# Mutants of a minibinder against a Clavibacter OB-fold protein

The target is an OB-fold nucleic acid binding domain-containing protein from Clavibacter.

Target sequence: SYFTPNMYAYNLSFAGQQFNYSAAELDILQMEVTDHVLESYRPMLDELGVIPASQLLEVRSGSEVVVAGIRIATQTPPMRSGKRVVFISLDDGTGCSDSTFFDEAQQKAGPMLFGTRLLVIRGRTRRTGERGVSIQAEDAWDLKEMWARWQDARRQGDAAGGPDGIDDAAQVA

Starting binder sequence: PSIEEMKEAIVFELLKILYPLRQESATLRHTKILLYWMLEDAKGKDKEKVREMIEANEKAMEKVAKEIKEIRELKKLVES

Predicted starting complex, target first:
């Protein structure tokens, strides 16, 4: 079928895996010892309307949501149809969100989809069975780049003192 | 090292154990999504087999969730 996964190839790609932490991963883990890494970005995340992963089941299925977090898993299962699916899971300190990227969303996100540790993802919720929820992704952004632009917009707005300044981070999508 | 530095070191070790478990949990949830897609396409006896795979996957998810909960409780105890 169109989306039937090759379960043997999928399972074999994870067999025997050992975790070797990169320096960047260890730095993020060390920061999490005292606080979750997202807390440094809280003012922007609140303005964007990011919801906690723990609240995703409470949102009506099919709703537009924005989530953010540290990438803890990325999967690209081999599909018999040849269509590419990318799964990304983010941890935000309250739980994990699971997002699915089909071709169009993959193209919009580009190379950052695989190379960036901190992400913001926008999409629509979908139920998975009785108690599961995932996000069909529409967009993804590098959280640190978003933060830099958000900070620049605020500094320019503060310096200009006017309402006709630069759009906030929500416009950079 | 201070008591607080020792607590932070223990929490760091717990986080190193926790992250692979969270990754396994995420992989199982991704598998669940795939299995439900297979269920939509499956016919006859194949539907029953896919339901068995879903059940096995759910049991694996429950096992990992329990392990994660235990590590999180230890982390909270150390931090208190």
């Amino acid at each position: 079928s169109y989306f039937t996964p090759n379960m043997y190839a999928y399972n074999l790609s994870f067999a025997g895996q050992q975790f070797n932490y990169s320096a960047a991963e260890l730095d993020i883990l060390q920061m999490e010892v005292t606080d979750h890494v997202l807390e440094s970005y809280r003012p922007m995340l609140d303005e964007l309307g990011v919801i906690p992963a723990s609240q995703l089941l409470e949102v009506r299925s099919g709703s537009e949501v924005v989530v953010a977090g540290i990438r803890i898993a990325t999967q690209t299962p081999p599909m018999r149809s040849g269509k590419r699916v990318v799964f990304i899971s983010l941890d935000d300190g309250t739980g994990c969100s699971d997002s699915t990227f089909f071709d169009e969303a993959q193209q919009k996100a580009g190379p950052m989809l695989f190379g960036t540790r901190l992400l913001v993802i926008r999409g629509r919720t979908r139920r998975t069975g009785e108690r599961g929820v995932s996000i069909q992704a529409e967009d993804a952004w590098d959280l640190k780049e978003m933060w830099a632009r958000w900070q620049d917009a605020r500094r320019q707005g503060d310096a200009a003192g006017g309402p006709d300044g630069i759009d906030d981070a929500a416009q950079v999508a | 090292p201070s008591i607080e530095e020792m607590k932070e070191a223990i929490v760091f070790e717990l986080l190193k154990i926790l992250y692979p478990l969270r990754q396994e949990s995420a992989t199982l949830r991704h598998t669940k999504i795939l299995l439900y897609w297979m269920l939509e396409d499956a016919k006859g006896k194949d539907k029953e087999k896919v339901r068995e795979m879903i059940e096995a996957n759910e049991k694996a998810m429950e096992k990992v969730a329990k392990e994660i909960k235990e590590i999180r409780e230890l982390k909270k105890l150390v931090e208190s």

All structures are modelled, and every effect on binding is a prediction drawn from them.

## 1. R29M+D41E

The predicted verdict on R29M+D41E is a greatly impaired binder. In the binder's first helix, R29 forms a salt bridge with target D98. Methionine lies against target D98, T128 and S134 but cannot pair with the charge, and the pose shifts. D41 is only a marginal contact, so the lost bridge is the likelier cause.

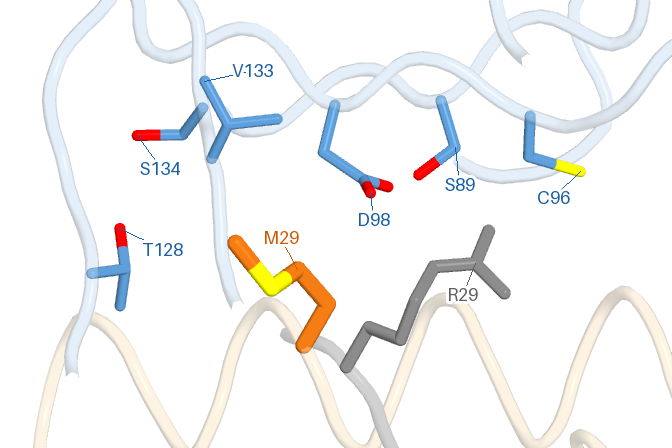
R29M near target D98, T128 and S134, with the old side chain gray, the new one orange and target residues blue. The close-ups each come from a single predicted structure, whose polar contacts are dashed; the description keeps to bonds found in a majority of the models.

## 2. L15M+L34I

Binding under L15M+L34I is predicted to be preserved. M15 stays against target E32 and trades V33 for L29. I34 keeps target P77 and F87 while losing P5, Y10 and M79, suggesting some latitude among aliphatic side chains here. The parent sequence is retained.

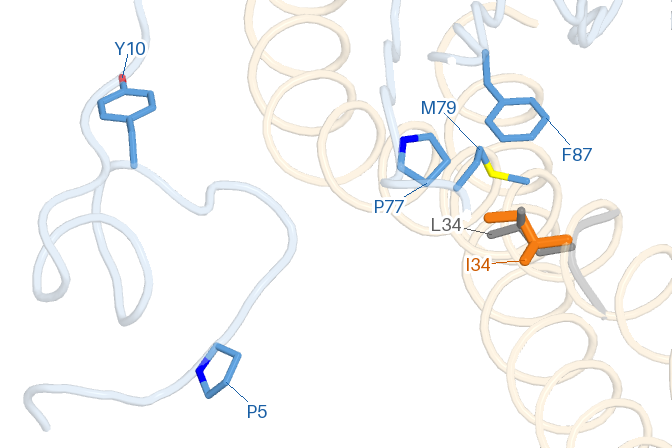
L34I with target P5, Y10, P77, M79 and F87.

## 3. Y19K+Q23F+W37V+D41S

The Y19K+Q23F+W37V+D41S change sharply decreases predicted affinity. Valine is too short to replace W37 against target F3, V85, F87, T100 and F102. K19 loses tyrosine's packing and its hydrogen bond to target E32, while F23 cannot bond to the target's I72 backbone. S41 makes no stable contact. The binder shifts, and any of these losses may contribute.

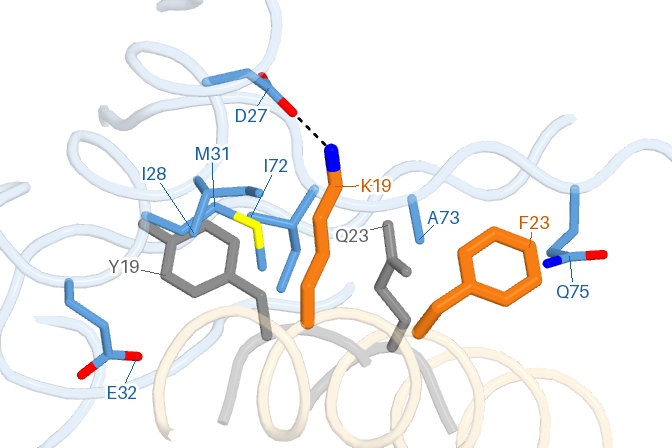
Y19K and Q23F near target I28, E32, I72 and Q75.

## 4. P20F+K32I+Y36S

P20F+K32I+Y36S yields a binder predicted to be about equivalent, and it is not kept. F20 loses proline's contact with target F19, and I32 only grazes target T128 and G129. In the shifted pose, S36 donates a hydrogen bond to the target's G129 backbone and binder H30 gains one to target Q75, which may offset the lost packing.

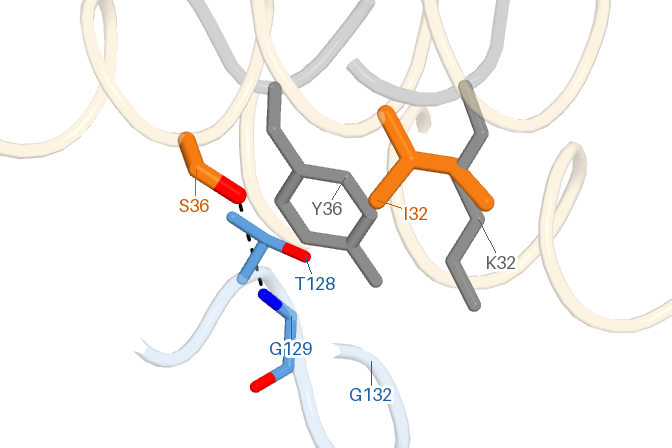
Y36S and K32I beside target T128, G129 and G132.

## 5. R29L+L34P

Under R29L+L34P, predicted binding is severely impaired. No reliable complex emerges, so the new contacts are unknown. Leucine cannot form the salt bridge to target D98, and proline, which lacks a backbone amide hydrogen, probably disrupts the binder's contact helix.

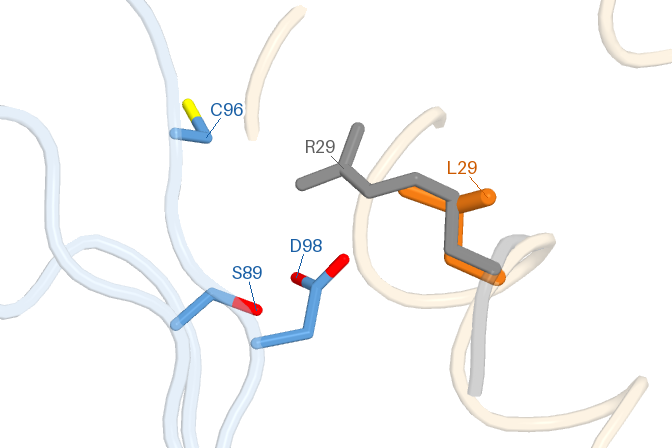
R29L laid onto the earlier design's pose, near target S89, C96 and D98.

## 6. H30T+L34M

The H30T+L34M change increases predicted affinity, and this mutant becomes the parent sequence. T30 retains histidine's packing against target Q75 and F87, but hydrogen-bonds to Q75 instead of S89. M34 touches target P77 and F87, only part of the surface leucine covered. A small polar side chain may fit better beside Q75, although the contacts do not clearly explain the gain.

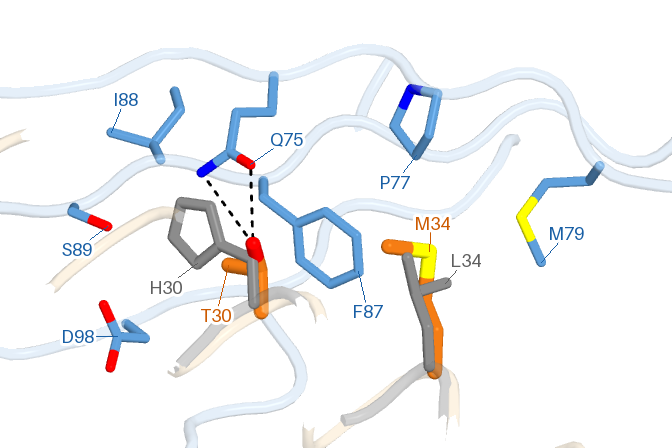
L34M and H30T with target Q75, P77, F87 and S89.

## 7. E8L+R22N+A26N+Y36H

For E8L+R22N+A26N+Y36H, the prediction is a weaker binder. N22 loses arginine's salt bridges to target E32 and D91, and L8 leaves target V33. N26 presses against target A73, where alanine made only light contact, and H36 adds a hydrogen bond to the target's G129 backbone. The pose shifts and binder V11 and F12 also leave V33, losses that seem to outweigh the additions.

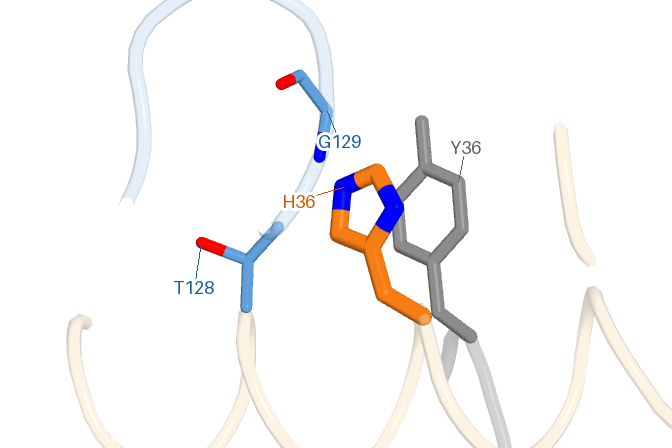
Y36H beside target T128 and G129.

## 8. M61Q+E62D+E67K+E79R

Binding under M61Q+E62D+E67K+E79R is predicted to improve, making this the new parent sequence. These positions lie in the binder's second helix and previously had little or no target contact. With a shift in pose, D62 forms a salt bridge with target R131, and R79 hydrogen-bonds to the backbone of target E32 and V33. Q61 and K67 make no lasting contact. The new polar links plausibly explain the gain, though neither is tested alone.

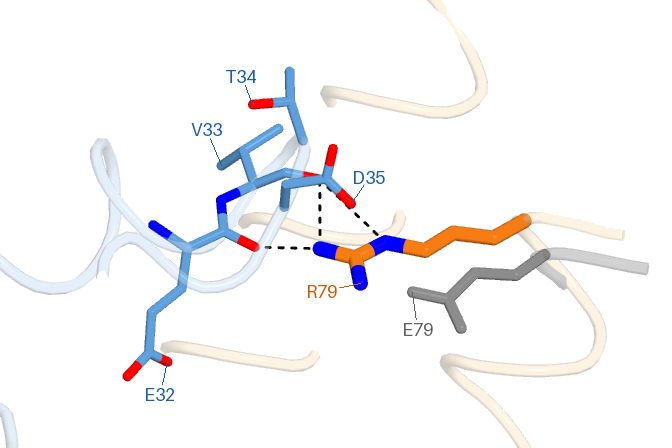
E79R near target E32, V33, T34 and D35.

## 9. F12Y+R22I+R72M

The F12Y+R22I+R72M change leaves predicted affinity about the same and is not carried forward. Y12 loses phenylalanine's packing on target L29 and V33. I22 gives up salt bridges to target E32 and D91, and M72 loses its own to D91. The binder shifts and gains contacts with target F19 and Y10. These may compensate, but the bridges appear dispensable in this setting.

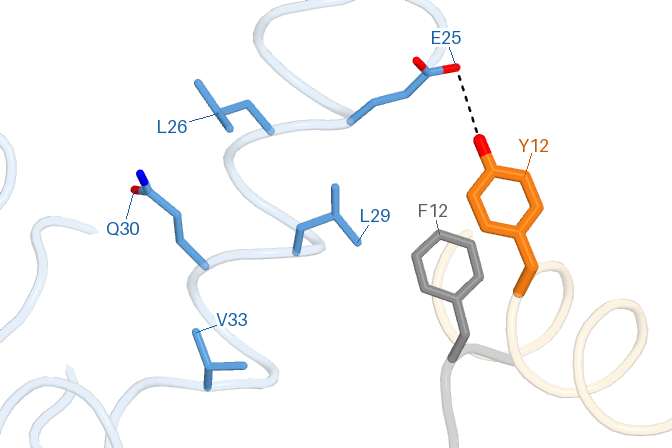
F12Y near target L29, Q30 and V33.

## 10. V11P+R29L

V11P+R29L gives a much poorer binder by prediction. L29 still touches target D98 but offers no counter-charge. P11 keeps only a trace of valine's contact with target V33 and may distort the first helix. The pose shifts, and binder R79 loses its bond to the V33 backbone.

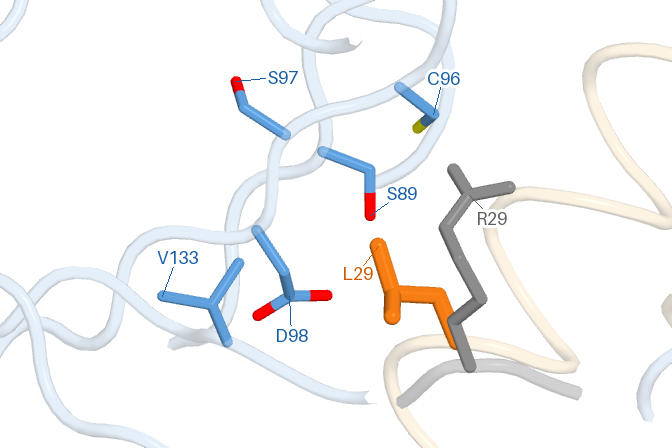
R29L with target S89, C96, D98 and V133.

## 11. T30M+Y36K

With T30M+Y36K, modelled binding falls steeply. M30 spreads onto target A73, I88 and S89 but loses threonine's hydrogen bond to Q75. K36 trades tyrosine's packing on target T128 and G129 for a bond to the T128 backbone. Since position 36 accepted serine earlier, the longer side chain at 30 is the likelier cause of the shifted, weaker complex.

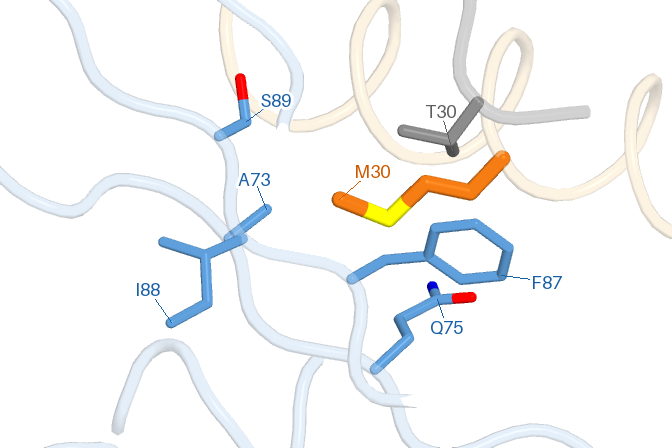
T30M among target A73, Q75, F87, I88 and S89.

## 12. A26K+M38L

The A26K+M38L change greatly lowers expected affinity, and the complex cannot be modelled with confidence. Binder M38 has no consistent target contact in the parent sequence, whereas A26 sits just short of target A73, Q75, S89 and D98. Lysine may be too large for that space, despite the nearby negative charge.

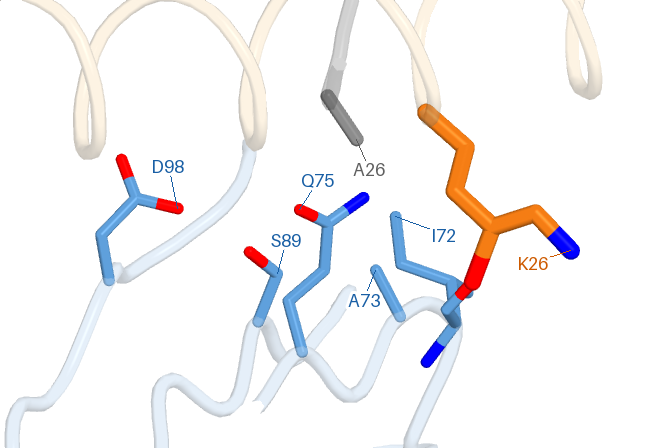
A26K near target A73, Q75, S89 and D98.

## 13. Y19F+Q23R

The predicted verdict on Y19F+Q23R is a comparable binder, so the parent sequence stays. F19 lies against target Y21, L29 and I72, suggesting that the ring matters more than the hydroxyl. R23 preserves glutamine's hydrogen bond to the target's I72 backbone and adds a salt bridge to E25, without evident net benefit.

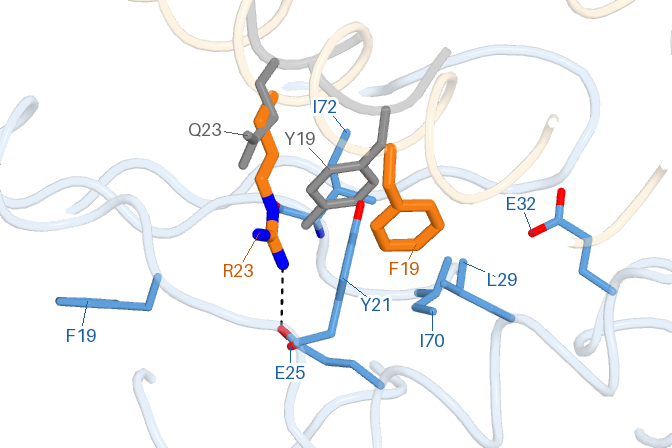
Y19F and Q23R with target Y21, E25, L29 and I72.

## 14. A26Q+R29E+R79Q

Binding under A26Q+R29E+R79Q is predicted to be strongly impaired. E29 puts a negative charge beside target D98, replacing attraction with likely repulsion. Q79 loses arginine's bonds to the backbone of target E32 and V33. Q26 hydrogen-bonds to target S89 and D98, but the binder moves and its first helix loses contact with V33.

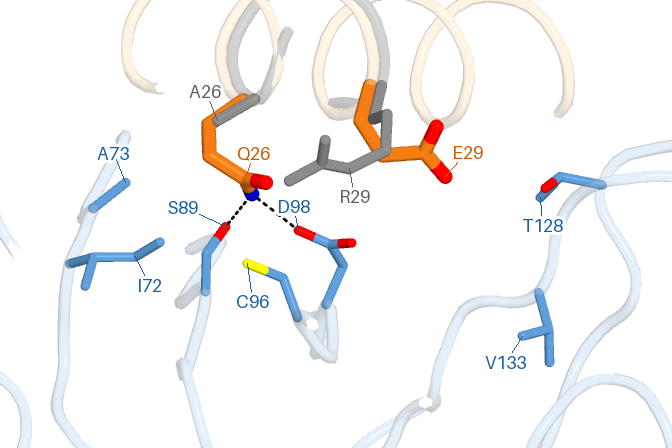
A26Q and R29E near target S89, C96 and D98, with the old binder laid onto the new pose.

## 15. E8A+F12L+R22M

The E8A+F12L+R22M change raises predicted affinity and gives the next parent sequence. M22 gives up arginine's salt bridges and lies against target I72, D91 and C96, while binder Y19 regains a hydrogen bond to target E32. L12 preserves the packing on target L29 and V33, and A8 only brushes V33. Methionine's flexible, nonpolar chain may suit I72 and C96, but its contribution is not isolated.

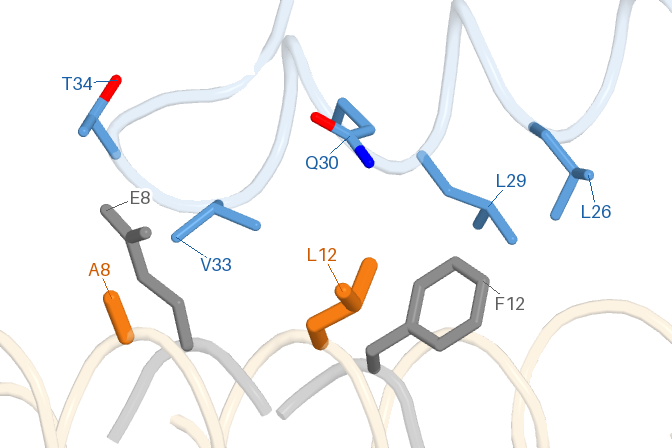
F12L and E8A near target L29, Q30 and V33.

## 16. M22S+T30N+W37Q+R72E

M22S+T30N+W37Q+R72E is predicted to make a far weaker binder. Q37 loses tryptophan's whole hydrophobic patch on the target, and S22 scarcely reaches target I72. E72 removes the salt bridge to target D91, and N30 hydrogen-bonds to target S89 rather than Q75. The pose shifts, with the loss of nonpolar packing a likely major cause.

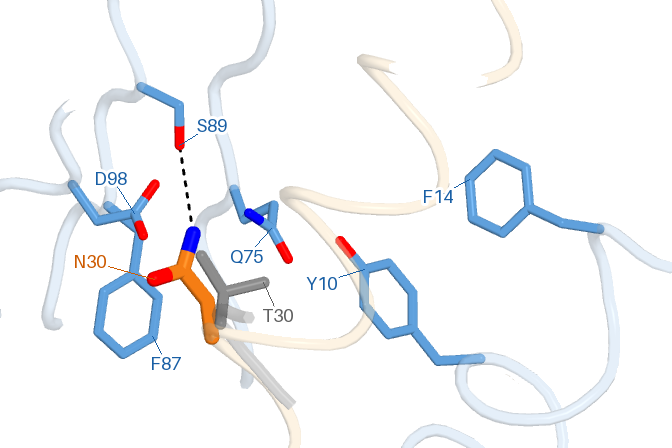
T30N with target Q75, F87, S89 and D98.

## 17. T30N+W37F

Under T30N+W37F, computed binding is greatly reduced. F37 keeps target F102 but loses F3, M79, V85, F87 and T100. N30 retains its packing while switching its hydrogen bond from target Q75 to S89. The smaller ring at 37 probably cannot span the patch, although asparagine may share responsibility.

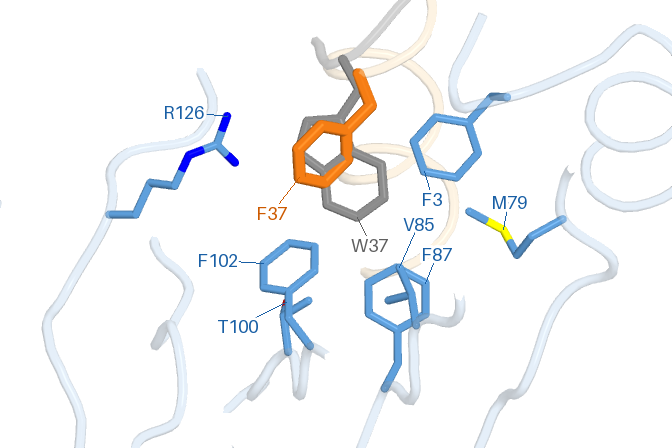
W37F among target F3, M79, V85, F87, T100 and F102.

## 18. K16Y+R29Y+M34W+W37F

The K16Y+R29Y+M34W+W37F change causes a large drop in predicted affinity. Y29 hydrogen-bonds to target S134 but forfeits the salt bridge to D98, and F37 retains only target M79. W34 loses methionine's contacts with target P5, Y10, P77, M79 and F87, perhaps because its rigid ring does not fit. Y16, like lysine before it, is peripheral.

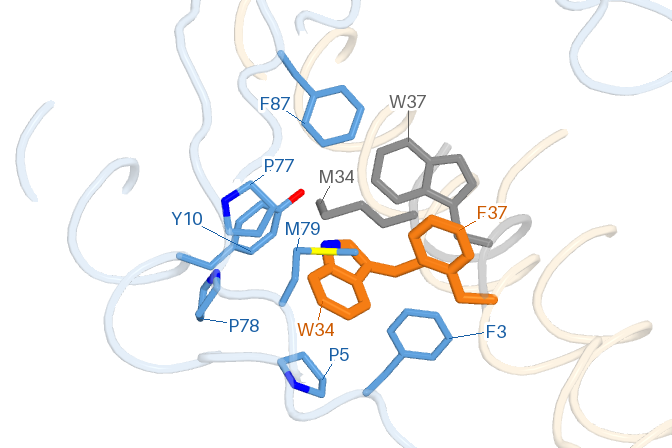
W37F and M34W near target F3, P5, Y10, P78, M79 and F87.

## Final design and what the predictions favor

The best design is mutant 15, which carries E8A+F12L+R22M+H30T+L34M+M61Q+E62D+E67K+E79R. It has a confidently modelled interface and is predicted to bind far better than the starting binder.

Final binder sequence: PSIEEMKAAIVLELLKILYPLMQESATLRTTKIMLYWMLEDAKGKDKEKVREMIEANEKAQDKVAKKIKEIRELKKLVRS

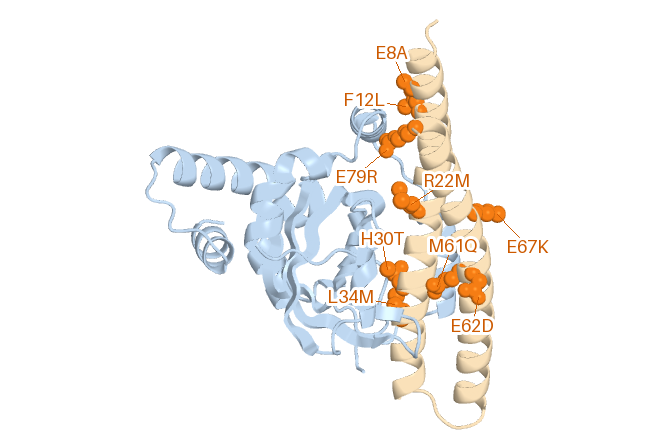
The final complex, with the target pale blue, the binder pale orange and side chains that differ from the start as orange spheres.

The predictions favor keeping binder W37 on the hydrophobic patch around target F87 and F102, and binder R29 paired with target D98. Every mutant replacing either fares much worse, though always with other mutations present. Between them, the models prefer threonine at binder position 30, bonded to target Q75, and an aliphatic residue such as methionine at 34.

Further along the binder's first helix, they favor methionine at 22, an aromatic ring at 19, a hydrogen-bond donor at 23 for the target's I72 backbone, and nonpolar residues at 11, 12 and 15 against target L29 and V33. From the second helix, D62 pairs with target R131, and R79 bonds to the backbone of target E32 and V33.

The predictions argue against proline at binder positions 11 and 34, side chains larger than alanine at 26, methionine or asparagine at 30, tryptophan at 34, and a negative charge facing target D98.